User: The target is a PD-(D/E)XK endonuclease-like domain-containing protein from a Candidatus Woesearchaeota archaeon.

Target sequence: MVGQQSEARLVNRWLAKFHRTDPQWTRVRLGQVANHKEAKMYSVILRWADAVFLHDGKIHIVEGKLRPAPGAFGQLELYAELIKVTPEFSQYKSWHVVQILLTPIVDLNMVEQAKKKGILYEVFNDF

Starting minibinder sequence: MFDFFFGENPEEHLKFLRFMRREFRKAIKSMLENGLISDEQYKRLISAMNRFFDMLEKELRERQ

Predicted complex (target, then binder):
């Protein structure tokens, strides 16, 4: 048996397998900060997005969860707003945002909720 | 066994979530005050932040 799995490994293995040649960033801080104090507060308050990648003229935000819960949808929705005001991605501010919940398990209730919210539910367990 | 986490006390978790929401709100307001975002962007960010923390607090209460 492979060693203990983690959310970072899940995301990194998925990106390596399906999006290797796409421009991508992992552990991405989203939003803007006015000074160093605010930057420290962001690192305390906000978990940064697990990954962002560009594909087919769209910007994709990925959140990896070993066990998905409704909070992941809130997290993705917040990140979709923050990325629009993130200077590092300003050249893509008019691009469509694709939100992806990446998980090794199928939770039918969460699949249905993702569908209603327009969030892609991606299953991947080879990590 | 010593537990260095407040994680075993739901009321301390809730206090931490409320502190985090307050600090997040301050950060978003600071972006507005410094001209980094528009009023419309500010309203959308506040709404998204509140939905996120509301979901986290709901999940915390349902585990009690």
């Amino acid at each position: 048996m492979v060693g203990q799995q983690s959310e970072a490994r899940l995301v990194n293995r998925w990106l390596a397998k399906f999006h290797r040649t796409d421009p991508q960033w992992t552990r991405v801080r989203l939003g803007q900060v006015a000074n160093h104090k605010e930057a420290k507060m962001y690192s305390v308050i906000l978990r940064w997005a697990d990954a962002v990648f560009l594909h087919d003229g769209k910007i994709h935000i990925v959140e990896g969860k070993l066990r998905p819960a409704p909070g992941a949808f809130g997290q993705l929705e917040l990140y979709a707003e923050l990325i629009k005001v993130t200077p590092e991605f300003s050249q893509y501010k008019s691009w469509h945002v694709v939100q992806i919940l990446l998980t090794p398990i199928v939770d039918l209730n969460m699949v249905e909720q993702a569908k209603k919210k327009g969030i892609l539910y991606e299953v991947f367990n080879d990590f | 066994m010593f537990d260095f986490f407040f994680g075993e006390n739901p009321e301390e978790h809730l206090k931490f979530l409320r502190f985090m929401r307050r600090e997040f709100r301050k950060a978003i307001k600071s972006m507005l005050e410094n001209g980094l975002i528009s009023d419309e962007q500010y309203k959308r960010l506040i709404s998204a932040m509140n939905r996120f923390f509301d979901m986290l607090e709901k999940e915390l209460r349902e585990r009690q």

Model: All structures and binding effects discussed here come from computer modelling, not from measurement.

User: What does Leu56→Met do to the binder?

Model: It is predicted to be neutral, so the starting design remains the baseline. Leu56, in the binder's second helix, only grazes the target's Gly71, and methionine makes no lasting contact. Both are flexible or branched hydrophobic residues of similar size, and this position seems to contribute little with either.

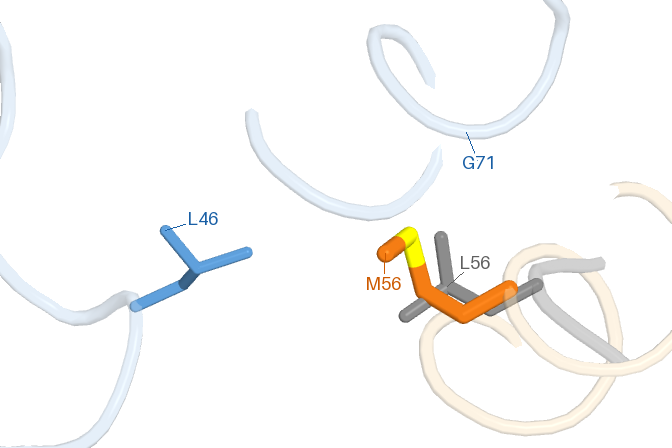
Leu56→Met near the target's Leu46 and Gly71, with the old side chain in gray, the new one in orange and target residues in blue. Throughout, dashed lines are the polar contacts of just the one model drawn; the text goes by what most predictions agree on, which may be fewer bonds.

User: What about Ser30→Ala, in the first helix?

Model: This variant ranks level with the baseline and is not kept. The serine hydroxyl forms a hydrogen bond to the target's Glu38, while alanine just brushes the target's Ala34 and Glu38. That bond appears dispensable, perhaps because water can satisfy the same groups.

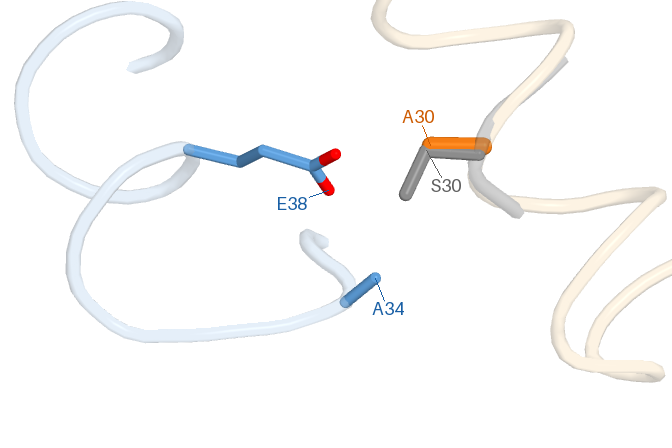
Ser30→Ala with the target's Ala34 and Glu38.

User: How does Met20→Leu + Glu59→Asp compare?

Model: The pair is predicted to be harmless, though it brings no gain. In the first helix, Met20 rests against the target's Val44 and Ile45, and leucine retains only Ile45. In the second, Glu59 lies against the target's Ala69 and hydrogen-bonds to the Gly71 backbone, whereas the shorter aspartate hardly reaches that area. These contacts evidently can be trimmed at little cost.

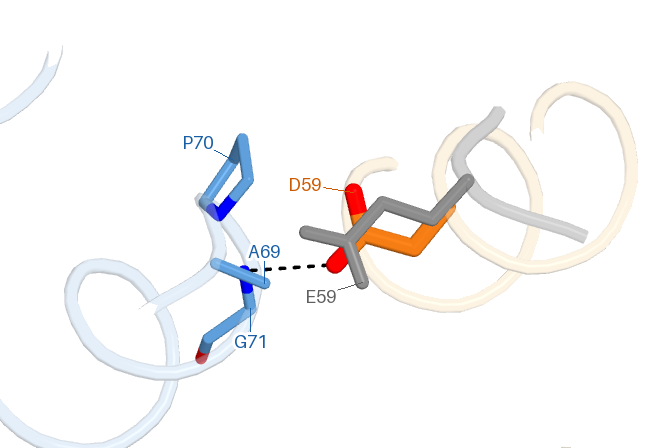
Glu59→Asp with the target's Ala69, Pro70 and Gly71.

User: And Met20→Val?

Model: Predicted binding is essentially unchanged, and the baseline stands. Like leucine, valine holds on to the target's Ile45 and lets go of Val44. The binder's neighboring Phe19 also picks up the target's Met41, which may compensate. A smaller aliphatic side chain seems sufficient on this hydrophobic loop.

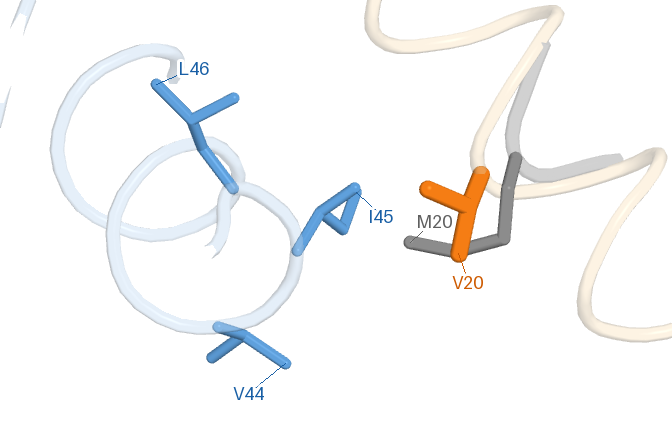
Met20→Val with the target's Val44, Ile45 and Leu46.

User: What happens with Ala27→Pro + Arg44→Gln?

Model: The variant is predicted to weaken binding and is dropped. Ala27 has no consistent target contact, but proline lacks a backbone NH and could distort the first helix. Arg44, in the second helix, forms a salt bridge with the target's Glu81, which uncharged glutamine cannot reproduce. The modelled complex is too uncertain to show which substitution matters.

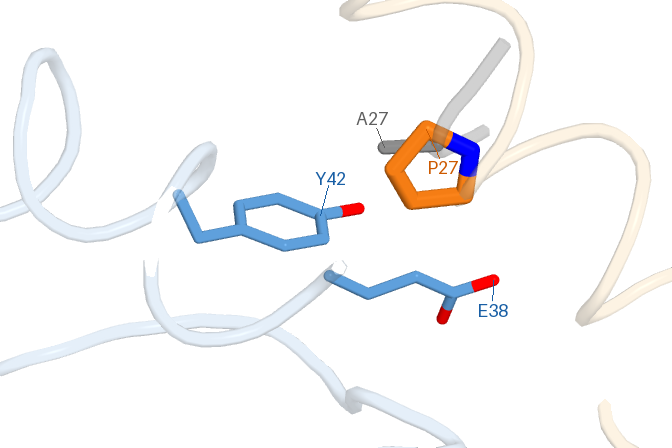
Ala27→Pro with the target's Glu38 and Tyr42.

User: What is the effect of Gln41→Ile + Ala48→Leu?

Model: It ranks far worse than the baseline, with no reliable binding geometry. Both positions are in the second helix, where Gln41 skims the target's Lys84 and Val85, and Ala48 sits against its Leu78. Leucine may be too large where a methyl group already meets the target, although the isoleucine could also be responsible.

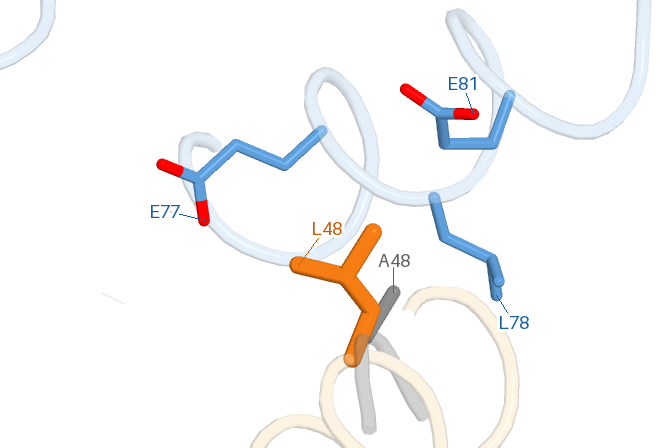
Ala48→Leu with the target's Glu77, Leu78 and Glu81.

User: How about Phe24→Arg + Leu36→Phe?

Model: This combination is predicted to be deleterious. Phe24, in the first helix, nestles against the target's Leu46 and Leu78, a hydrophobic setting that should suit a charge poorly. Leu36, in the loop between the helices, touches the target's Gln32 and Ala34, where a ring might fit less well. Both explanations are inferences, since the variant has no dependable placement.

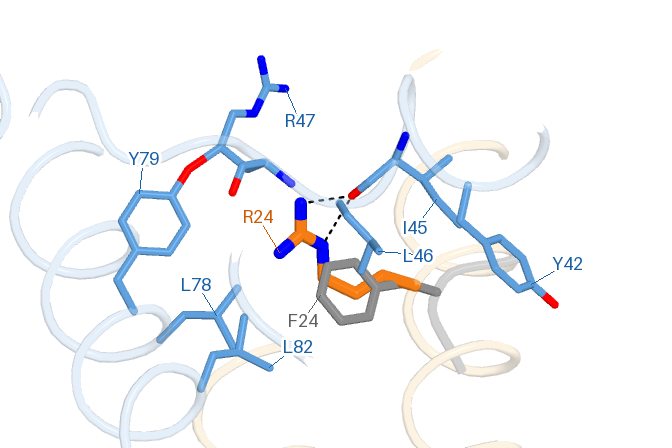
Phe24→Arg among target residues including Ile45, Leu46, Leu78 and Leu82.

User: Where does Met31→Gln + Arg44→Tyr land?

Model: It is inferior by the score, and its position on the target is unresolved. Met31, late in the first helix, leans on the target's Gln32, and glutamine makes that position more polar. Tyrosine gives up the charge that pairs with the target's Glu81. Both variants replacing Arg44 rank worse, which hints that the salt bridge matters, but each includes another substitution.

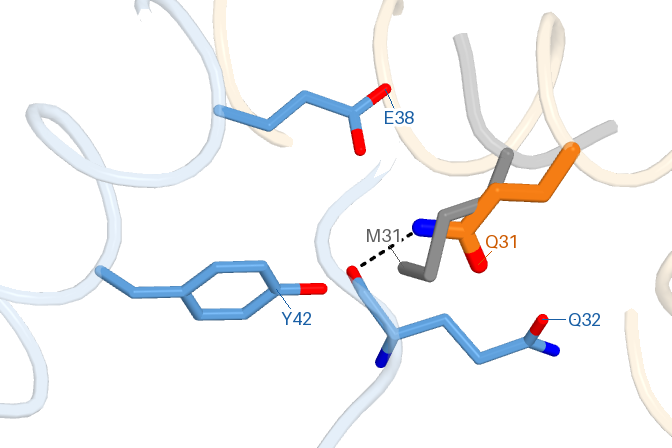
Met31→Gln with the target's Gln32, Glu38 and Tyr42.

User: What does Leu45→Phe + Met55→Phe give?

Model: It is predicted to weaken binding greatly. Along the second helix, Leu45 fits against the target's Glu81 and Leu82, while Met55 covers its Pro70 and Gly71. Rigid rings at either spot could prevent the helix from lying close to the target. No trustworthy complex emerges to confirm that.

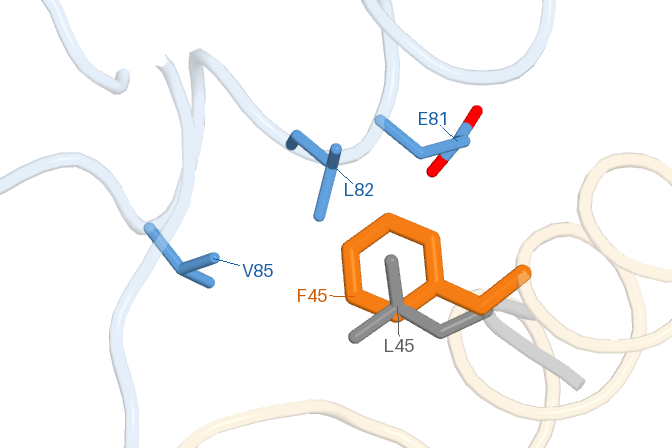
Leu45→Phe with the target's Glu81, Leu82 and Val85.

User: And Met20→Phe + Met31→Ala?

Model: The variant ranks worse, and its contacts cannot be read reliably. Phenylalanine adds bulk where Met20 meets the target's Val44 and Ile45, and alanine removes most of the side chain that reaches the target's Gln32. Position 20 tolerates smaller residues, so the cause could be crowding there, lost packing at position 31, or both.

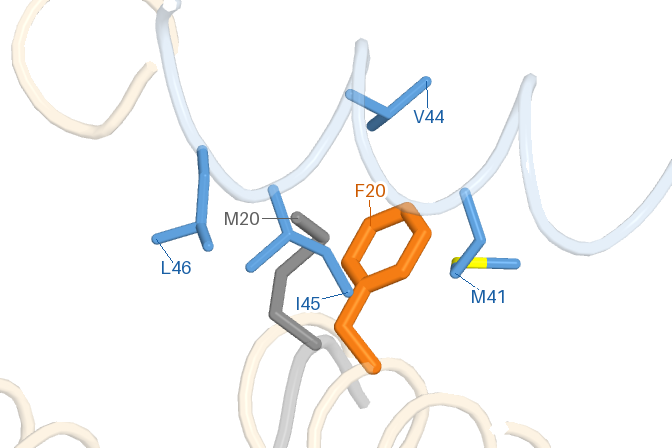
Met20→Phe with the target's Met41, Val44, Ile45 and Leu46.

User: What is predicted for Glu23→Phe + Leu36→Ile?

Model: The pair is predicted to be harmful. Glu23, in the first helix, lies against the target's Ile45, so a hydrophobic replacement looks reasonable on paper. Isoleucine moves a branch closer to the backbone, which might disturb how the binder's loop meets the target's Gln32 and Ala34. With no settled complex, the contacts leave the result unexplained.

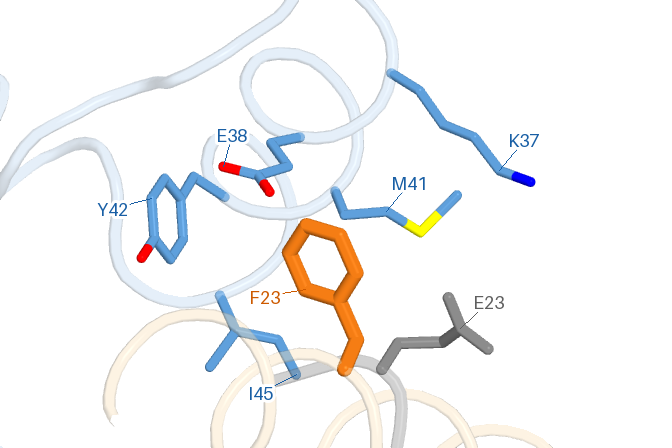
Glu23→Phe near the target's Glu38, Met41, Tyr42 and Ile45.

User: How does Asn34→Leu + Phe52→Trp fare?

Model: It is predicted to be neutral and is not adopted. At the end of the first helix, leucine touches the target's Ala34 just as asparagine does. In the second helix, tryptophan keeps the phenylalanine's contacts with the target's Gly74, Gln75 and Leu78, and adds packing and a backbone hydrogen bond at Gly71. The glycines presumably leave room for the larger ring, but the added contacts yield no net gain here.

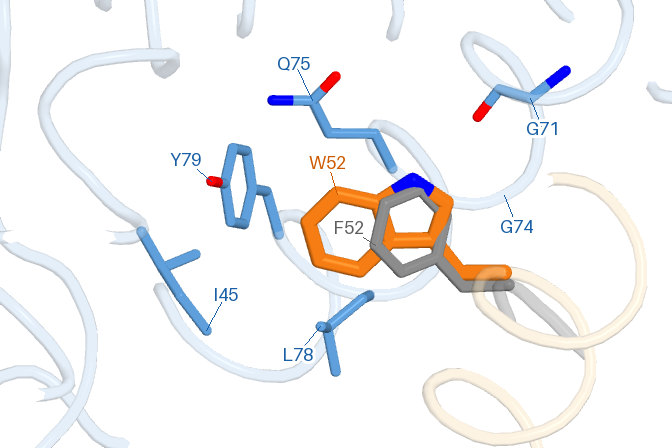
Phe52→Trp near the target's Gly71, Gly74, Gln75 and Leu78.

User: What about Glu59→Asp alone?

Model: It ranks about the same as the baseline, which stays in place. This time aspartate preserves the hydrogen bond to the target's Gly71 backbone and loses just the Ala69 contact. The outcome is similar with or without that bond, suggesting that this end of the helix is forgiving.

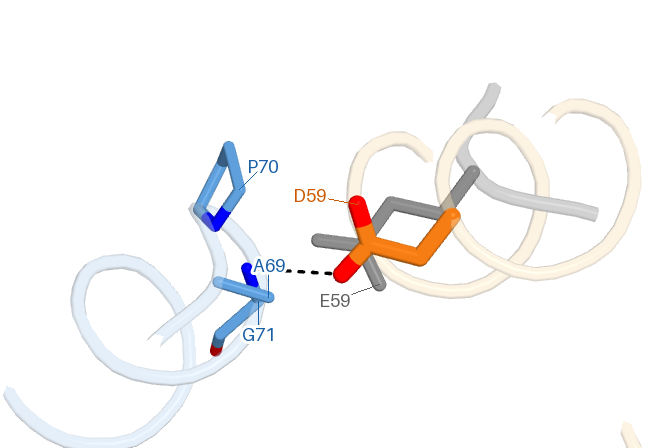
Glu59→Asp with the target's Ala69, Pro70 and Gly71.

User: What comes of Ser30→Asn + Gln41→Trp?

Model: This variant is far inferior by the score and has no credible placement. Asparagine changes the geometry of the group that bonds to the target's Glu38, and tryptophan puts a large ring near its Lys84 and Val85. Both variants with a hydrophobic residue at binder position 41 fall sharply, casting suspicion on that change without isolating it.

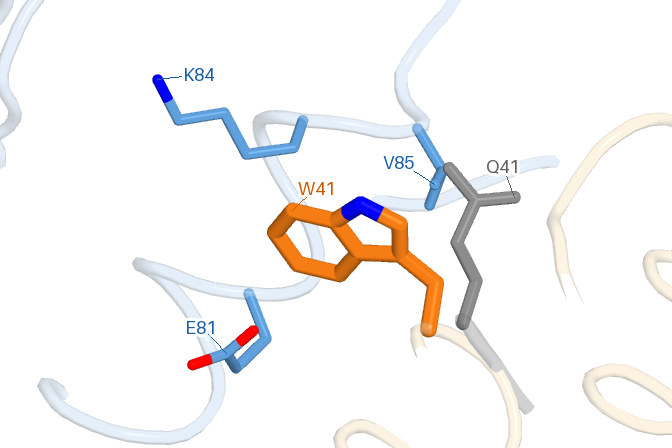
Gln41→Trp with the target's Glu81, Lys84 and Val85.

User: And Leu36→Val + Leu45→Gln?

Model: They are predicted to be strongly deleterious, leaving the bound arrangement unclear. Valine shortens the loop side chain facing the target's Gln32 and Ala34, while glutamine brings a polar amide toward its Leu82. Every replacement of either leucine so far ranks worse, which may reflect a need for that shape, though always alongside a second substitution.

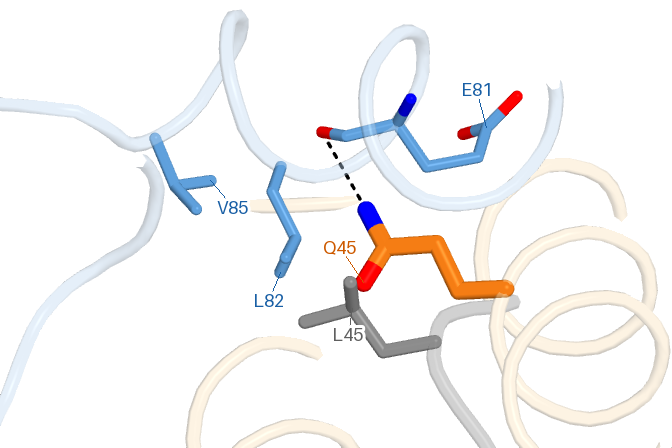
Leu45→Gln with the target's Glu81, Leu82 and Val85.

User: What does Met1→Gly do?

Model: It is predicted to strengthen binding and becomes the baseline. Methionine at the binder's N-terminus has no persistent target contact. Glycine comes lightly against the target's Arg47, Asp50, Glu63, Lys65 and Gln75. Removing the side chain may let the flexible tail settle into this polar area, although such faint contacts only partly explain the gain.

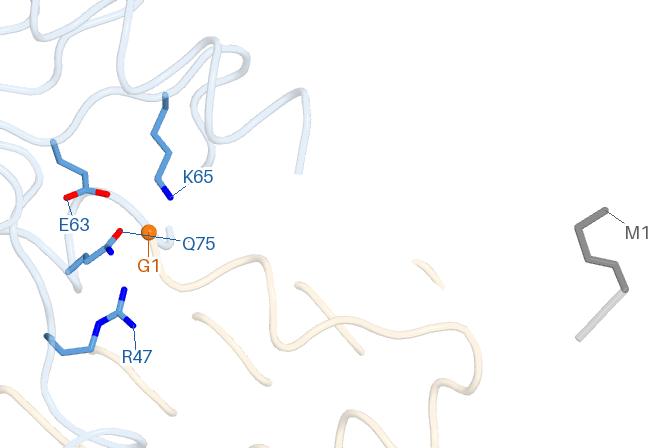
Met1→Gly, with the old binder overlaid on the new pose, near the target's Arg47, Glu63, Lys65 and Gln75.

User: How does Ala27→Trp + Leu60→Ala compare with that baseline?

Model: It ranks far better, and both substitutions join Gly1 in the new baseline. In the Gly1 design, Ala27 touches only the target's Tyr42. Tryptophan reaches the target's Gly31, Tyr42, Ile45, Leu46 and Leu82 and hydrogen-bonds to the Gln32 backbone, while the binder's Glu23 loses contact with the target's Met41.

An indole suits such a site, offering a broad nonpolar face and an NH donor. Position 60 makes no stable target contact before or after, so filling this pocket is the likelier explanation, though the two substitutions are not separated.

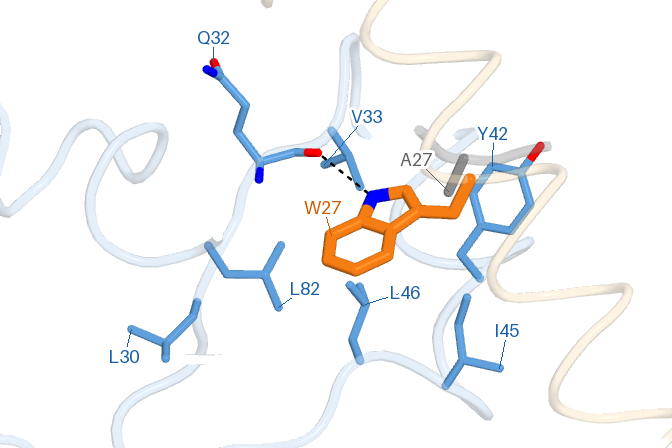
Ala27→Trp among target residues including Gln32, Tyr42, Ile45, Leu46 and Leu82.

User: What about Phe24→Leu + Ser47→Arg?

Model: The pair is predicted to weaken binding, so it is not carried forward. In the current baseline, Phe24 bridges the target's Ile45 and Leu78, whereas leucine reaches only Leu46. The binder's Trp27 also trades the target's Ile45 for Val33. Position 47, in the second helix, stays clear of the target with either residue, so the smaller side chain at 24 plausibly loosens the hydrophobic core of the interface.

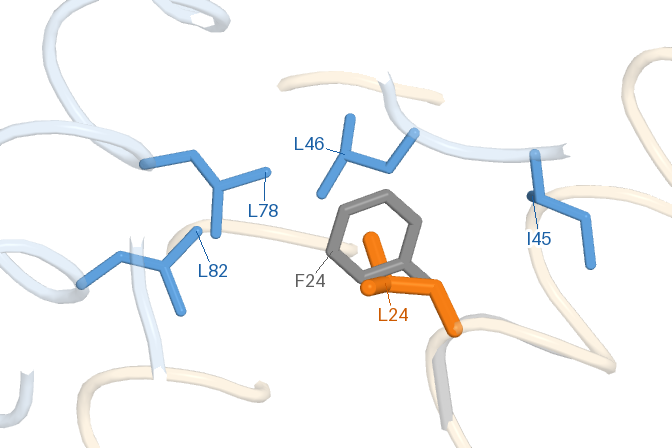
Phe24→Leu with the target's Ile45, Leu46, Leu78 and Leu82.

User: And Glu33→Arg + Phe52→Trp?

Model: This variant is superior by the score and becomes the baseline. Glu33, in the first helix, has no regular target contact, while arginine reverses the charge and forms a salt bridge with the target's Glu38. Trp52 again adds packing and a backbone hydrogen bond at the target's Gly71. The binder's Met20 and Met49 also gain contacts with the target's Leu46 and Leu78, respectively.

Since Trp52 brings no gain when paired with Leu34, the salt bridge is a tempting explanation. The baseline differs too, however, so neither substitution can take sole credit.

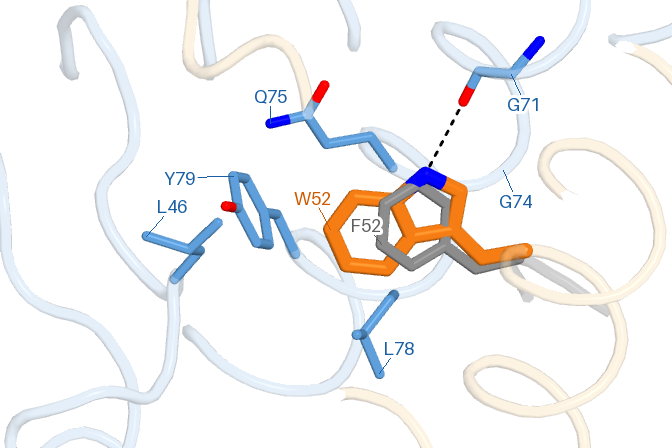
Phe52→Trp near the target's Gly71, Gly74, Gln75 and Leu78.

User: Which design is best overall, and what does this target want from a binder?

Model: The best carries Met1→Gly + Ala27→Trp + Glu33→Arg + Phe52→Trp + Leu60→Ala. It ranks far better than the start, with a confidently predicted interface.

Final sequence: GFDFFFGENPEEHLKFLRFMRREFRKWIKSMLRNGLISDEQYKRLISAMNRWFDMLEKEARERQ

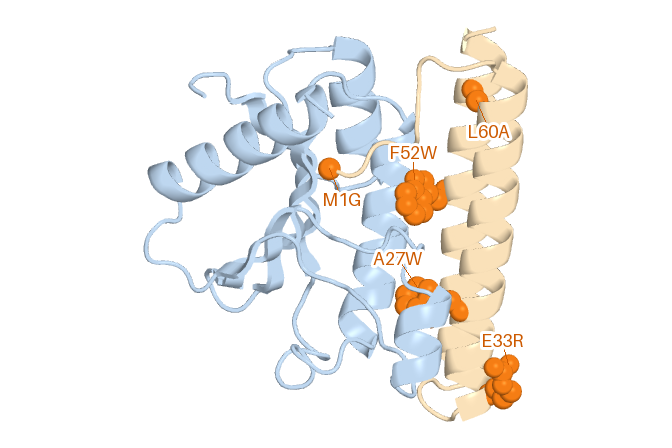
The whole final complex, with the target in pale blue, the binder in pale orange and side chains that differ from the start as orange spheres.

The predictions favor an aromatic center, with binder Trp27 and Phe24 covering the hydrophobic patch formed by the target's Tyr42, Ile45, Leu46, Leu78 and Leu82. Binder position 52 accepts phenylalanine or tryptophan over the target's Gly74 and Leu78. Around these, the favored design keeps close-fitting residues at binder Met31, Leu36, Leu45, Ala48 and Met55.

At the edges, the predictions favor positive side chains facing the target's glutamates: binder Arg33 with Glu38, Arg44 with Glu81, and the unvaried Arg51 with Glu77. They also favor glycine at position 1, whose backbone bonds to the target's Asp50 in the final model. Binder positions 20, 30, 56 and 59 tolerate modest changes.

The changes to avoid are shrinking or charging position 24, proline at 27, removing the charge at 44, hydrophobic bulk at 41, enlarging 48 or 55, and replacing Met31, Leu36 or Leu45. These cautions all come from paired substitutions, so each is provisional.